# Nanobody replacements against Thermotoga maritima glucokinase

The nanobody covered a largely helical patch of glucokinase (glk) from Thermotoga maritima, together with an adjoining loop. This surface was rich in lysine, arginine and acidic side chains, with a methionine and a proline offering nonpolar footholds.

Target sequence: MPKLKLIGVDLGGTTFSVGLVSEDGKILKKVTRDTLVENGKEDVIRRIAETILEVSDGEEAPYVGIGSPGSIDRENGIVRFSPNFPDWHNVPLTDELAKRTGKKVFLENDANAFVLGEKWFGAGRGHDHIVALTLGTGIGGGVVTHGYLLTGRDGIGAELGHVVVEPNGPMCNCGTRGCLEAVASATAIRRFLREGYKKYHSSLVYKLAGSPEKADAKHLFDAARQGDRFALMIRDRVVDALARAVAGYIHIFNPEIVIIGGGISRAGEILFGPLREKVVDYIMPSFVGTYEVVASPLVEDAGILGAASIIKERIGG

Starting nanobody: EVQLVESGGGLVQPGGSLRLSCAASGFTFRWYDMYWVRQAPGKGLEWVSEISIDSGYTKYPDSVKGRFTISRDNAKNTLYLQMNSLRPEDTAVYYCAREWYDESSGEYTFDYRGQGTLVTVSS

This is the structural model for those sequences.
């Protein structure tokens, strides 16, 4: 087959990015624009289409992959709804973009796109059994089993961030208590740091941040590396939550690899060292040595590469 | 469900000592600051002690400072209150509570669930 270039669209509530991607995962061109959700869905769709045409001008790129937050109907290319797009109700996104670009467009949920990006371009290459998490504002997850994306009966499976890790624990935005997202996300860390200021205001975290309002995961892990007791207490809570969740995924999916991305994964060994150790405490002995736990190598390009990988998954399959 | 089961109360003479225990279950005890609160007959709840997750921070009101000592054993999910030099005004039902953040009010409150343990200090 001729070597085609791929178009990946990383759709977010604040910005969207469009990338022209080589078959081997190099980003050749990239354009980022404000999403401007307030201007209405037709304006957003028009600007995405214009950006697709700009990025692919003069190139053989007949296919587009788009990763979107929220609930999607991947078969029909519809965004059912998304918290990021309050006025979007059953938007036929792929058809609208196909009309405006003349290209074939594929849609996937953004967390599922992340695990596909890892499968085709990242640490998941050569593996048929992959679990992936993104640790950002929320916690997204995706699963590849037997080489195929796990989607569930209604296409909404693999909500890995919503397993309960702390019974009767912190409130999650999903409406339950003690979800992994409620303990280990960037949002959860900021909340613990704001809540803790009254009692722990002498912690190095607050000196590094300059105020409790500015304290975030970077300040937490920087302070933890220096031995700050409060930072280590929060780090230990995050590690325990992740270890309980990852142990569950290991037992359920028997993965070859567990890949952790998103901003929090940049913490490095202050996070991953204790995490790998703690996972062993929560798994059956028969699973010891059957998996790896690694940071995602895709870094800031994960959104575009994940979106582009949708094309490889649907066509190359 | 969250369970907090207090024990160790009883009748004691002024100047005496008691040790209260609280067995916790249904939540991850080690991640919560814990409290002892008390309710004297006909009165509202009064905070009497607080301990942080790692026991590195304890706090007491002046009415019990120097006489009461809070401690915890995170491996056993157990909270303790050592009460020395007891006075008649310490007579109350004692409850343990976990720290609870009330999202609707934006304030901390006491999440107490047990029947408490009665301490009576009298001649």
């Amino acid at each position: 087959m001729p070597k085609l270039k791929l178009i990946g669209v990383d759709l977010g509530g604040t910005t969207f990015s469009v990338g022209l991607v080589s078959e081997d995962g190099k980003i050749l061109k990239k354009v980022t624009r404000d999403t401007l959700v307030e201007n209405g869905k037709e304006d957003v769709i028009r600007r995405i289409a214009e950006t697709i045409l700009e990025v692919s001008d003069g190139e053989e790129a007949p296919y587009v992959g788009i990763g979107s937050p929220g609930s999607i109907d991947r078969e029909n290319g519809i965004v059912r709804f998304s918290p990021n797009f309050p006025d979007w109700h059953n938007v036929p996104l792929t058809d609208e973009l196909a009309k405006r670009t003349g290209k074939k467009v594929f849609l996937e949920n953004d967390a599922n796109a992340f695990v596909l990006g890892e499968k085709w371009f990242g640490a998941g290459r050569g593996h048929d059994h992959i679990v992936a998490l993104t640790l950002g504002t929320g916690i997204g997850g995706g699963v590849v089993t037997h080489g195929y994306l796990l989607t569930g009966r209604d296409g909404i499976g693999a909500e890995l961030g919503h397993v309960v890790v702390e019974p009767n624990g912190p409130m999650c935005n999903c409406g339950t208590r003690g979800c992994l997202e409620a303990v280990a996300s960037a949002t959860a860390i900021r909340r613990f740091l704001r809540e803790g200021y009254k009692k722990y205001h002498s912690s190095l975290v607050y000196k590094l941040a300059g105020s409790p309002e500015k304290a975030d995961a970077k300040h937490l892990f920087d302070a933890a590396r220096q031995g700050d007791r409060f930072a280590l207490m929060i780090r230990d809570r995050v590690v325990d939550a992740l270890a309980r969740a990852v142990a569950g995924y290991i037992h359920i999916f028997n993965p070859e690899i567990v890949i952790i991305g998103g901003g929090i994964s940049r913490a490095g060994e202050i996070l991953f060292g204790p995490l790998r150790e703690k996972v062993v405490d929560y798994i059956m002995p028969s699973f010891v040595g059957t998996y790896e736990v690694v940071a995602s190598p895709l870094v800031e390009d994960a959104g575009i590469l994940g979106a582009a990988s949708i094309i490889k998954e649907r066509i190359g399959g | 469900e969250v369970q907090l089961v207090e024990s160790g109360g009883g009748l004691v003479q002024p100047g005496g000592s008691l040790r209260l225990s609280c067995a916790a279950s249904g939540f991850t005890f080690r991640w919560y600051d814990m409290y002892w609160v008390r309710q004297a007959p006909g009165k509202g709840l009064e905070w009497v002690s607080e301990i942080s997750i790692d026991s590195g921070y304890t706090k007491y009101p002046d009415s019990v400072k120097g006489r009461f000592t809070i401690s915890r054993d995170n491996a056993k999910n157990t909270l303790y209150l050592q009460m020395n030099s007891l006075r008649p005004e310490d007579t109350a039902v004692y409850y343990c509570a976990r720290e609870w953040y009330d999202e609707s009010s934006g304030e901390y409150t006491f999440d107490y669930r047990g029947q408490g343990t009665l301490v009576t200090v009298s001649s």

All structures and binding effects here came from computation rather than experiment. Residues were numbered sequentially along each chain, not by an antibody scheme.

In the starting model, binder residues D33, E50 and E99 formed salt bridges with target K199, which also met binder Y35 and Y57. In CDR1, W31 lay against target D236, R237 and D240. In CDR2, I53 touched target M233 and D54 paired with target R229. In CDR3, W100 rested on target R177 and Y108 on target E195. Binder V2, G26 and R98 gathered around target N168.

## Mutant 1: I53L+W100D

I53L+W100D left computed binding about the same. Leucine took over isoleucine's contact with target M233, as suited a similar nonpolar side chain. Aspartate gave up the tryptophan's packing on target R177 and found no lasting partner. Elsewhere, binder E103 paired with target R194, while binder R30 approached the like-charged target R244. Gains and losses may have cancelled, and the starting design remained the parent sequence.

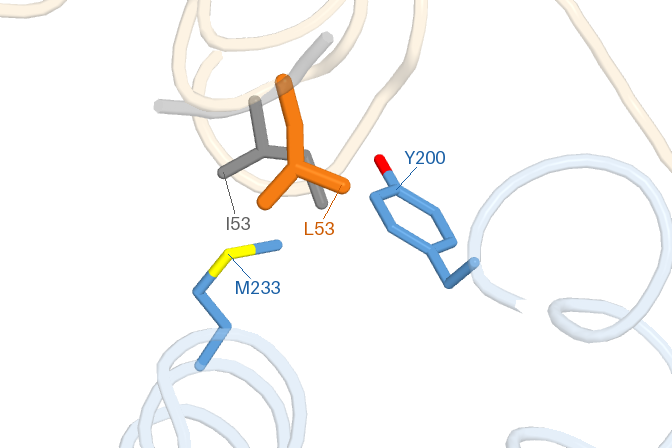
Binder I53L beside target Y200 and M233, with the old side chain gray, the new one orange and target residues blue. Here and below, any dashes link polar atoms that lie close in one sampled model; a bond that most other predictions lack is treated as absent in the text.

## Mutant 2: Y57E+W100D+E103Y

Y57E+W100D+E103Y was predicted to bind slightly more weakly. In CDR2, position 57 traded packing on target K199 for a salt bridge with target R229. In CDR3, D100 again lacked a partner, whereas Y103 lay against target R191 and E195 and hydrogen-bonded to the latter. The old glutamate had only grazed target M171 and R177. The new contacts perhaps failed to repay the loss of the aromatic ones, and the mutant was dropped.

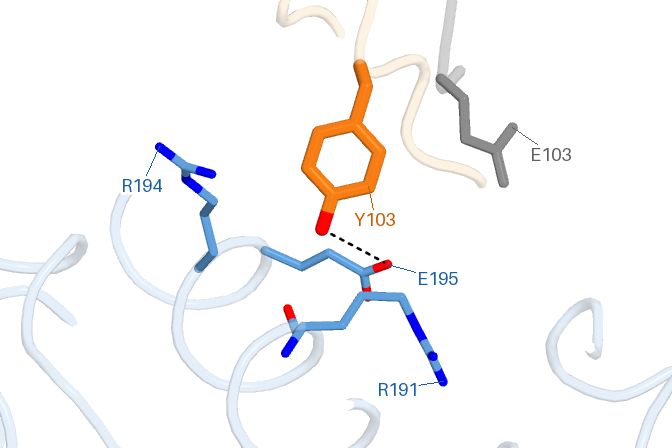
Binder E103Y near target R191, R194 and E195, with the old binder overlaid on the new pose.

## Mutant 3: S55E+W100D+Y101W

S55E+W100D+Y101W was predicted to be harmless, with no real gain. Position 55 in CDR2 made no stable contact as either residue. W101 spread its larger ring over target E195 and K198, where tyrosine had only brushed E195, but D100 scarcely reached target R177. Like charges also drew together, binder R98 with target R177 and binder E103 with target E195, possibly offsetting the added packing. The parent sequence stayed.

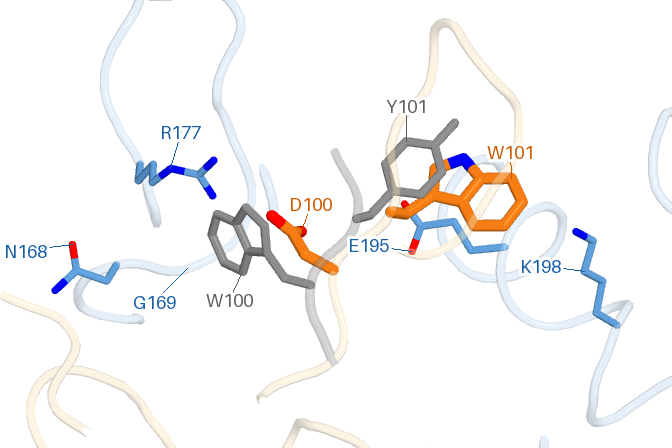
Binder Y101W+W100D with target N168, G169, R177, E195 and K198.

## Mutant 4: D33E+Y108N

With D33E+Y108N, computed binding held level. The longer E33 kept the salt bridge to target K199, packed against that lysine and hydrogen-bonded to target Y200. The small N108 lost the tyrosine's packing and backbone hydrogen bond at target E195, and binder I53 slipped off target M233. A gain in CDR1 may have balanced these losses, but neither replacement was tested alone or kept.

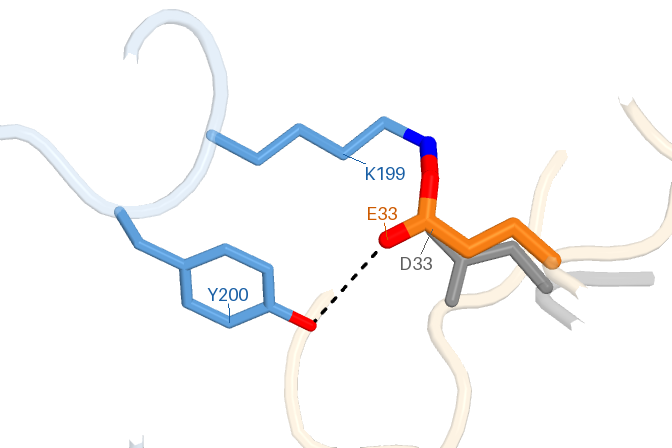
Binder D33E beside target K199 and Y200.

## Mutant 5: T28I+I53T+W100D

T28I+I53T+W100D was predicted to strengthen binding. In CDR1, threonine had only skimmed target E166 and P167, whereas isoleucine packed against both. T53 still met target M233, D100 hardly touched target R177, and binder Y32 gained a hydrogen bond to target R237. Binder R30 and R98 moved near target R244 and R177, respectively, despite their matching charges.

Nonpolar packing of I28 on the proline ring seemed the likeliest source of the gain, since earlier mutants carrying W100D had not improved, but no mutant isolated it. All three replacements entered the parent sequence.

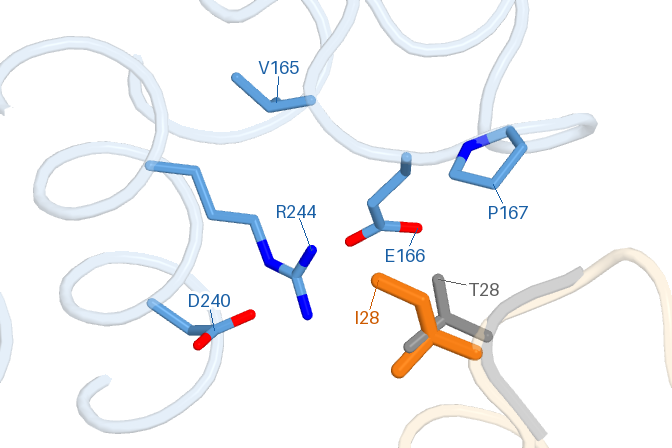
Binder T28I with target V165, E166, P167, D240 and R244.

## Mutant 6: Y57I+R98Q

Computed binding went down sharply with Y57I+R98Q. In the parent sequence, binder R98 hydrogen-bonded to the backbone of target N168, while Y57 only grazed target K199. The mutant could not be placed reliably on the target, so its contacts were unknown. R98 may have helped position the binder despite lying near target R177, although Y57I could also have contributed. Both replacements were discarded.

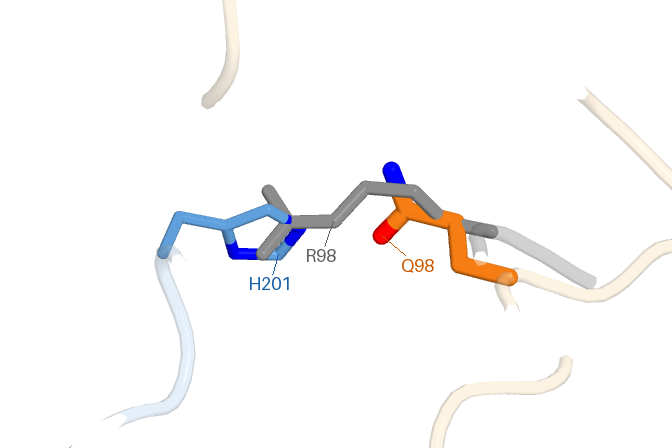
Binder R98Q and target H201, with the old binder overlaid on the new pose.

## Mutant 7: K59E

K59E was predicted to be neutral for binding. This CDR2 position held no lasting target contact with either charge, which probably explained its tolerance. Elsewhere, binder E103 engaged target R191 and R194, and binder T53 lost its hold on target M233. The replacement was not carried forward.

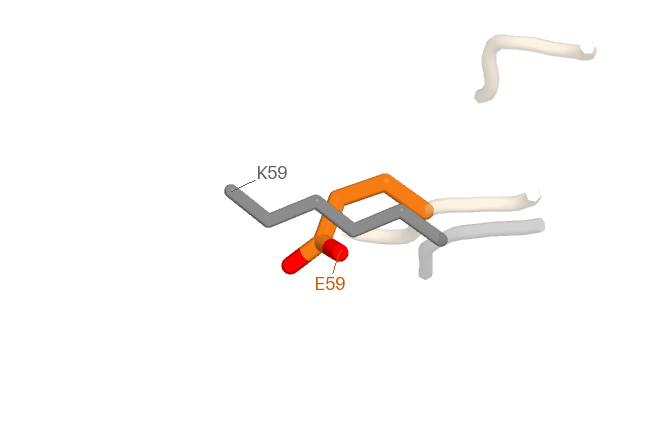
Binder K59E, with no target residue near enough to draw.

## Mutant 8: G106D

G106D made little difference to computed binding. Neither glycine nor aspartate engaged the target steadily from this CDR3 position. Binder E103 gained packing on target R191, as did binder Y108 on target K198, without evident benefit. The parent sequence was unchanged.

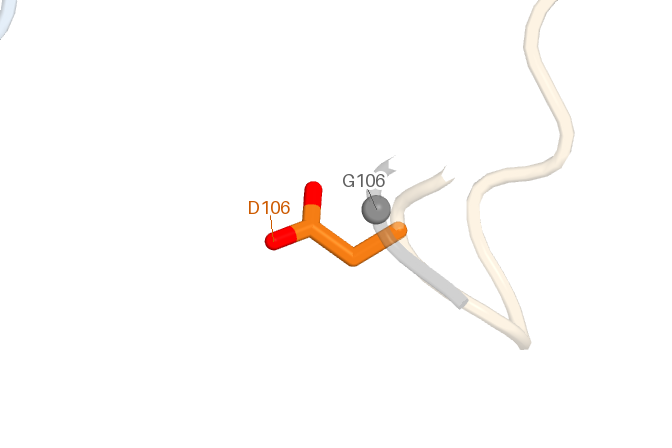
Binder G106D, with no target residue within drawing range.

## Mutant 9: T53V+D100E

T53V+D100E was predicted to bind slightly more tightly. Valine kept the contact with target M233 while exchanging threonine's hydroxyl for a methyl, a reasonable match to methionine. Glutamate, one carbon longer than aspartate, turned a marginal contact with target R177 into a salt bridge. Binder E103 also paired with target R194. Either replacement could have supplied the small gain, and both joined the parent sequence.

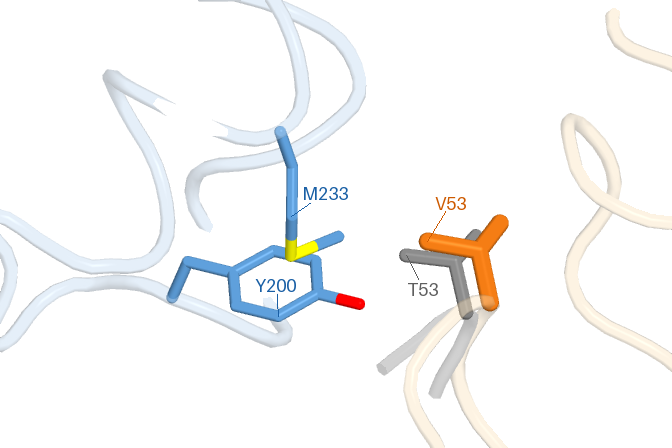
Binder T53V beside target Y200 and M233.

## Mutant 10: V53I+K59E+Y112H

Computed binding was essentially unchanged by V53I+K59E+Y112H. Isoleucine sat on target M233 as valine had, and E59 had no partner. At the end of CDR3, H112 lost the tyrosine's faint contact with target R177. Target K199 lost its contacts with binder E50 and Y57, while binder Y108 gained packing on target K198. None of the replacements was kept.

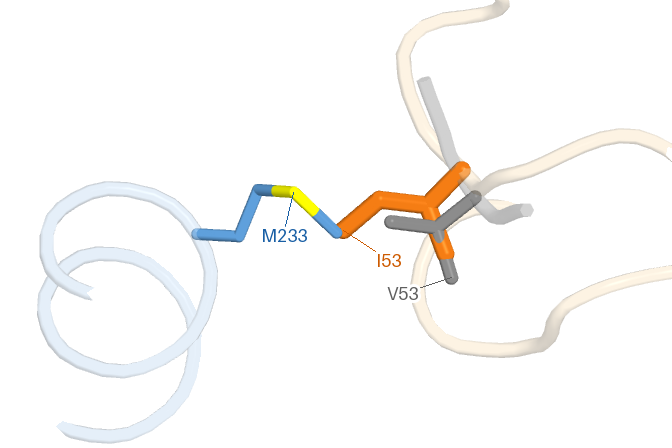
Binder V53I beside target M233.

## Mutant 11: V53L+K59E+Y112H

V53L+K59E+Y112H was predicted to bind about as tightly as the parent sequence. Leucine also reached target M233, while E59 and H112 stayed unengaged and binder E100 lost its salt bridge with target R177. This mutant differed from the previous one only at position 53, suggesting that the methionine accepted either aliphatic shape. It too was set aside.

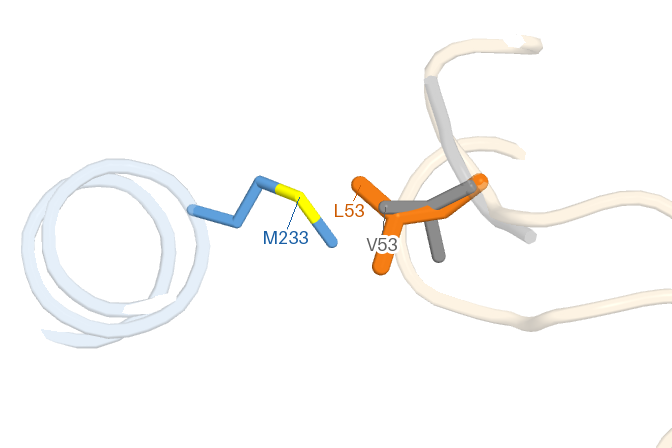
Binder V53L beside target M233.

## Mutant 12: V53H+E100D

V53H+E100D was predicted to weaken binding greatly. Histidine touched target Y200 as well as M233, and D100 preserved the salt bridge to target R177, so the contacts alone did not explain the fall. Because aspartate at 100 had been tolerated earlier, suspicion fell on fitting a bulky polar ring against the methionine, though this was not tested separately. The parent sequence was retained.

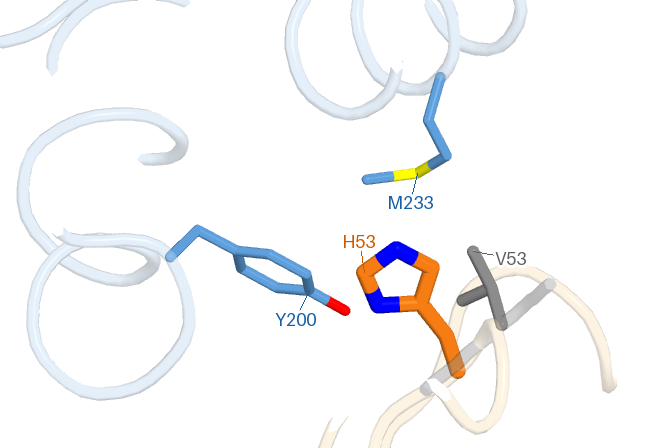
Binder V53H beside target Y200 and M233.

## Mutant 13: S105T+Y112V

Computed binding went up slightly with S105T+Y112V. Position 105 in CDR3 made no stable contact before or after, and V112 gave up the tyrosine's light touch on target R177. Binder Y108 gained packing on target K198, but binder Y35 and Y57 let go of target K199, and E100 lost its bridge to target R177. These contacts offered no clear reason for the gain, which may have come from a change in loop shape. Both replacements passed into the parent sequence.

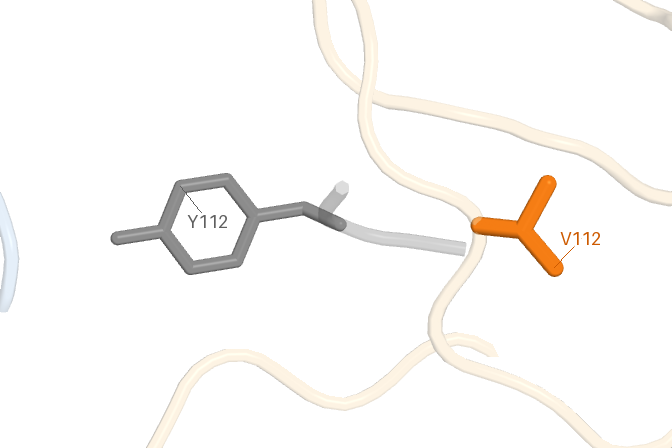
Binder Y112V, with the old binder overlaid on the new pose and no target residue close enough to draw.

## Mutant 14: F27V

F27V was predicted to be very harmful to binding. Both side chains only brushed target P167 and N168, yet binder R98 lost its hydrogen bond to the N168 backbone and binder E99 lost its salt bridge with target K199. New contacts from binder E1, D33 and Y35 to those same two target residues did not compensate. The phenylalanine probably supported the binding loops from within, in a way the smaller valine could not. The replacement was rejected.

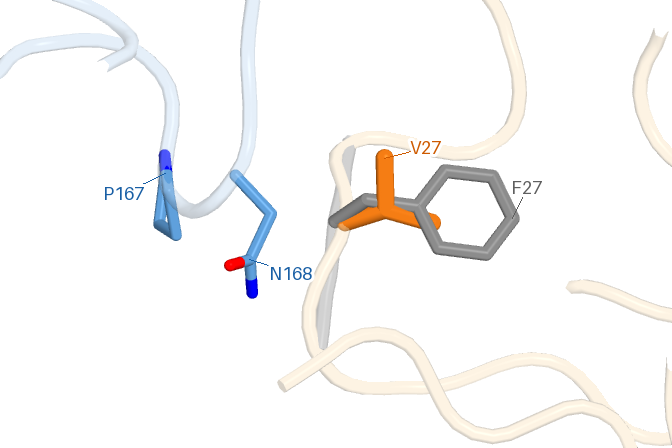
Binder F27V beside target P167 and N168.

## The resulting design

Mutant 13 was the best design overall, differing from the start by T28I+I53V+W100E+S105T+Y112V. It was predicted to bind far more tightly than the starting nanobody, and its interface was modelled with confidence.

Final nanobody: EVQLVESGGGLVQPGGSLRLSCAASGFIFRWYDMYWVRQAPGKGLEWVSEISVDSGYTKYPDSVKGRFTISRDNAKNTLYLQMNSLRPEDTAVYYCAREEYDESTGEYTFDVRGQGTLVTVSS

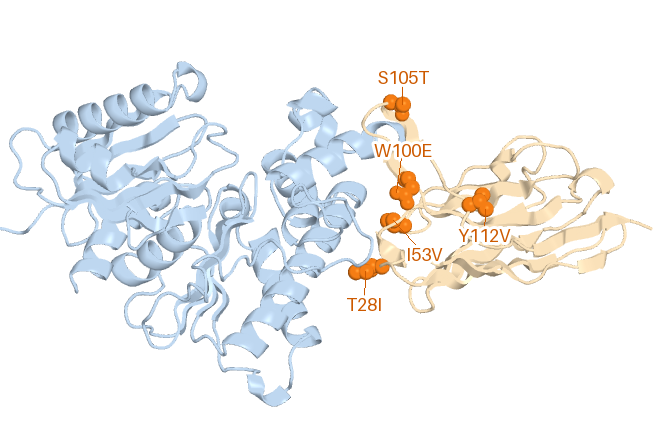
The whole final complex, with the target pale blue, the binder pale orange and side chains that differ from the start as orange spheres.

## What the predictions favored

The predictions favored acidic binder residues facing the target's basic ones: D33, E50 and E99 around target K199, D54 at target R229, and E107 at target K198. Aromatic binder residues covered the helices, with W31 on target D236, R237 and D240, Y32 bonded to R237, and Y101 and Y108 on target E195. Binder R30 paired with target D240. Most of these roles were seen in the models without being tested individually.

At the target loop, the favored designs placed a nonpolar isoleucine at binder position 28 against E166 and P167, and kept binder V2, G26 and R98 around N168. Opposite target M233, binder position 53 suited valine, isoleucine or leucine and tolerated threonine. Binder position 100 did not need tryptophan, and glutamate served there, although its bridge to target R177 came and went. Acidic replacements at the noncontacting binder positions 59 and 106 offered no advantage.

The predictions argued most directly against shrinking binder F27 to valine, however little it touched the target. On the evidence of paired replacements, they also argued against histidine at binder position 53 and against giving up binder R98.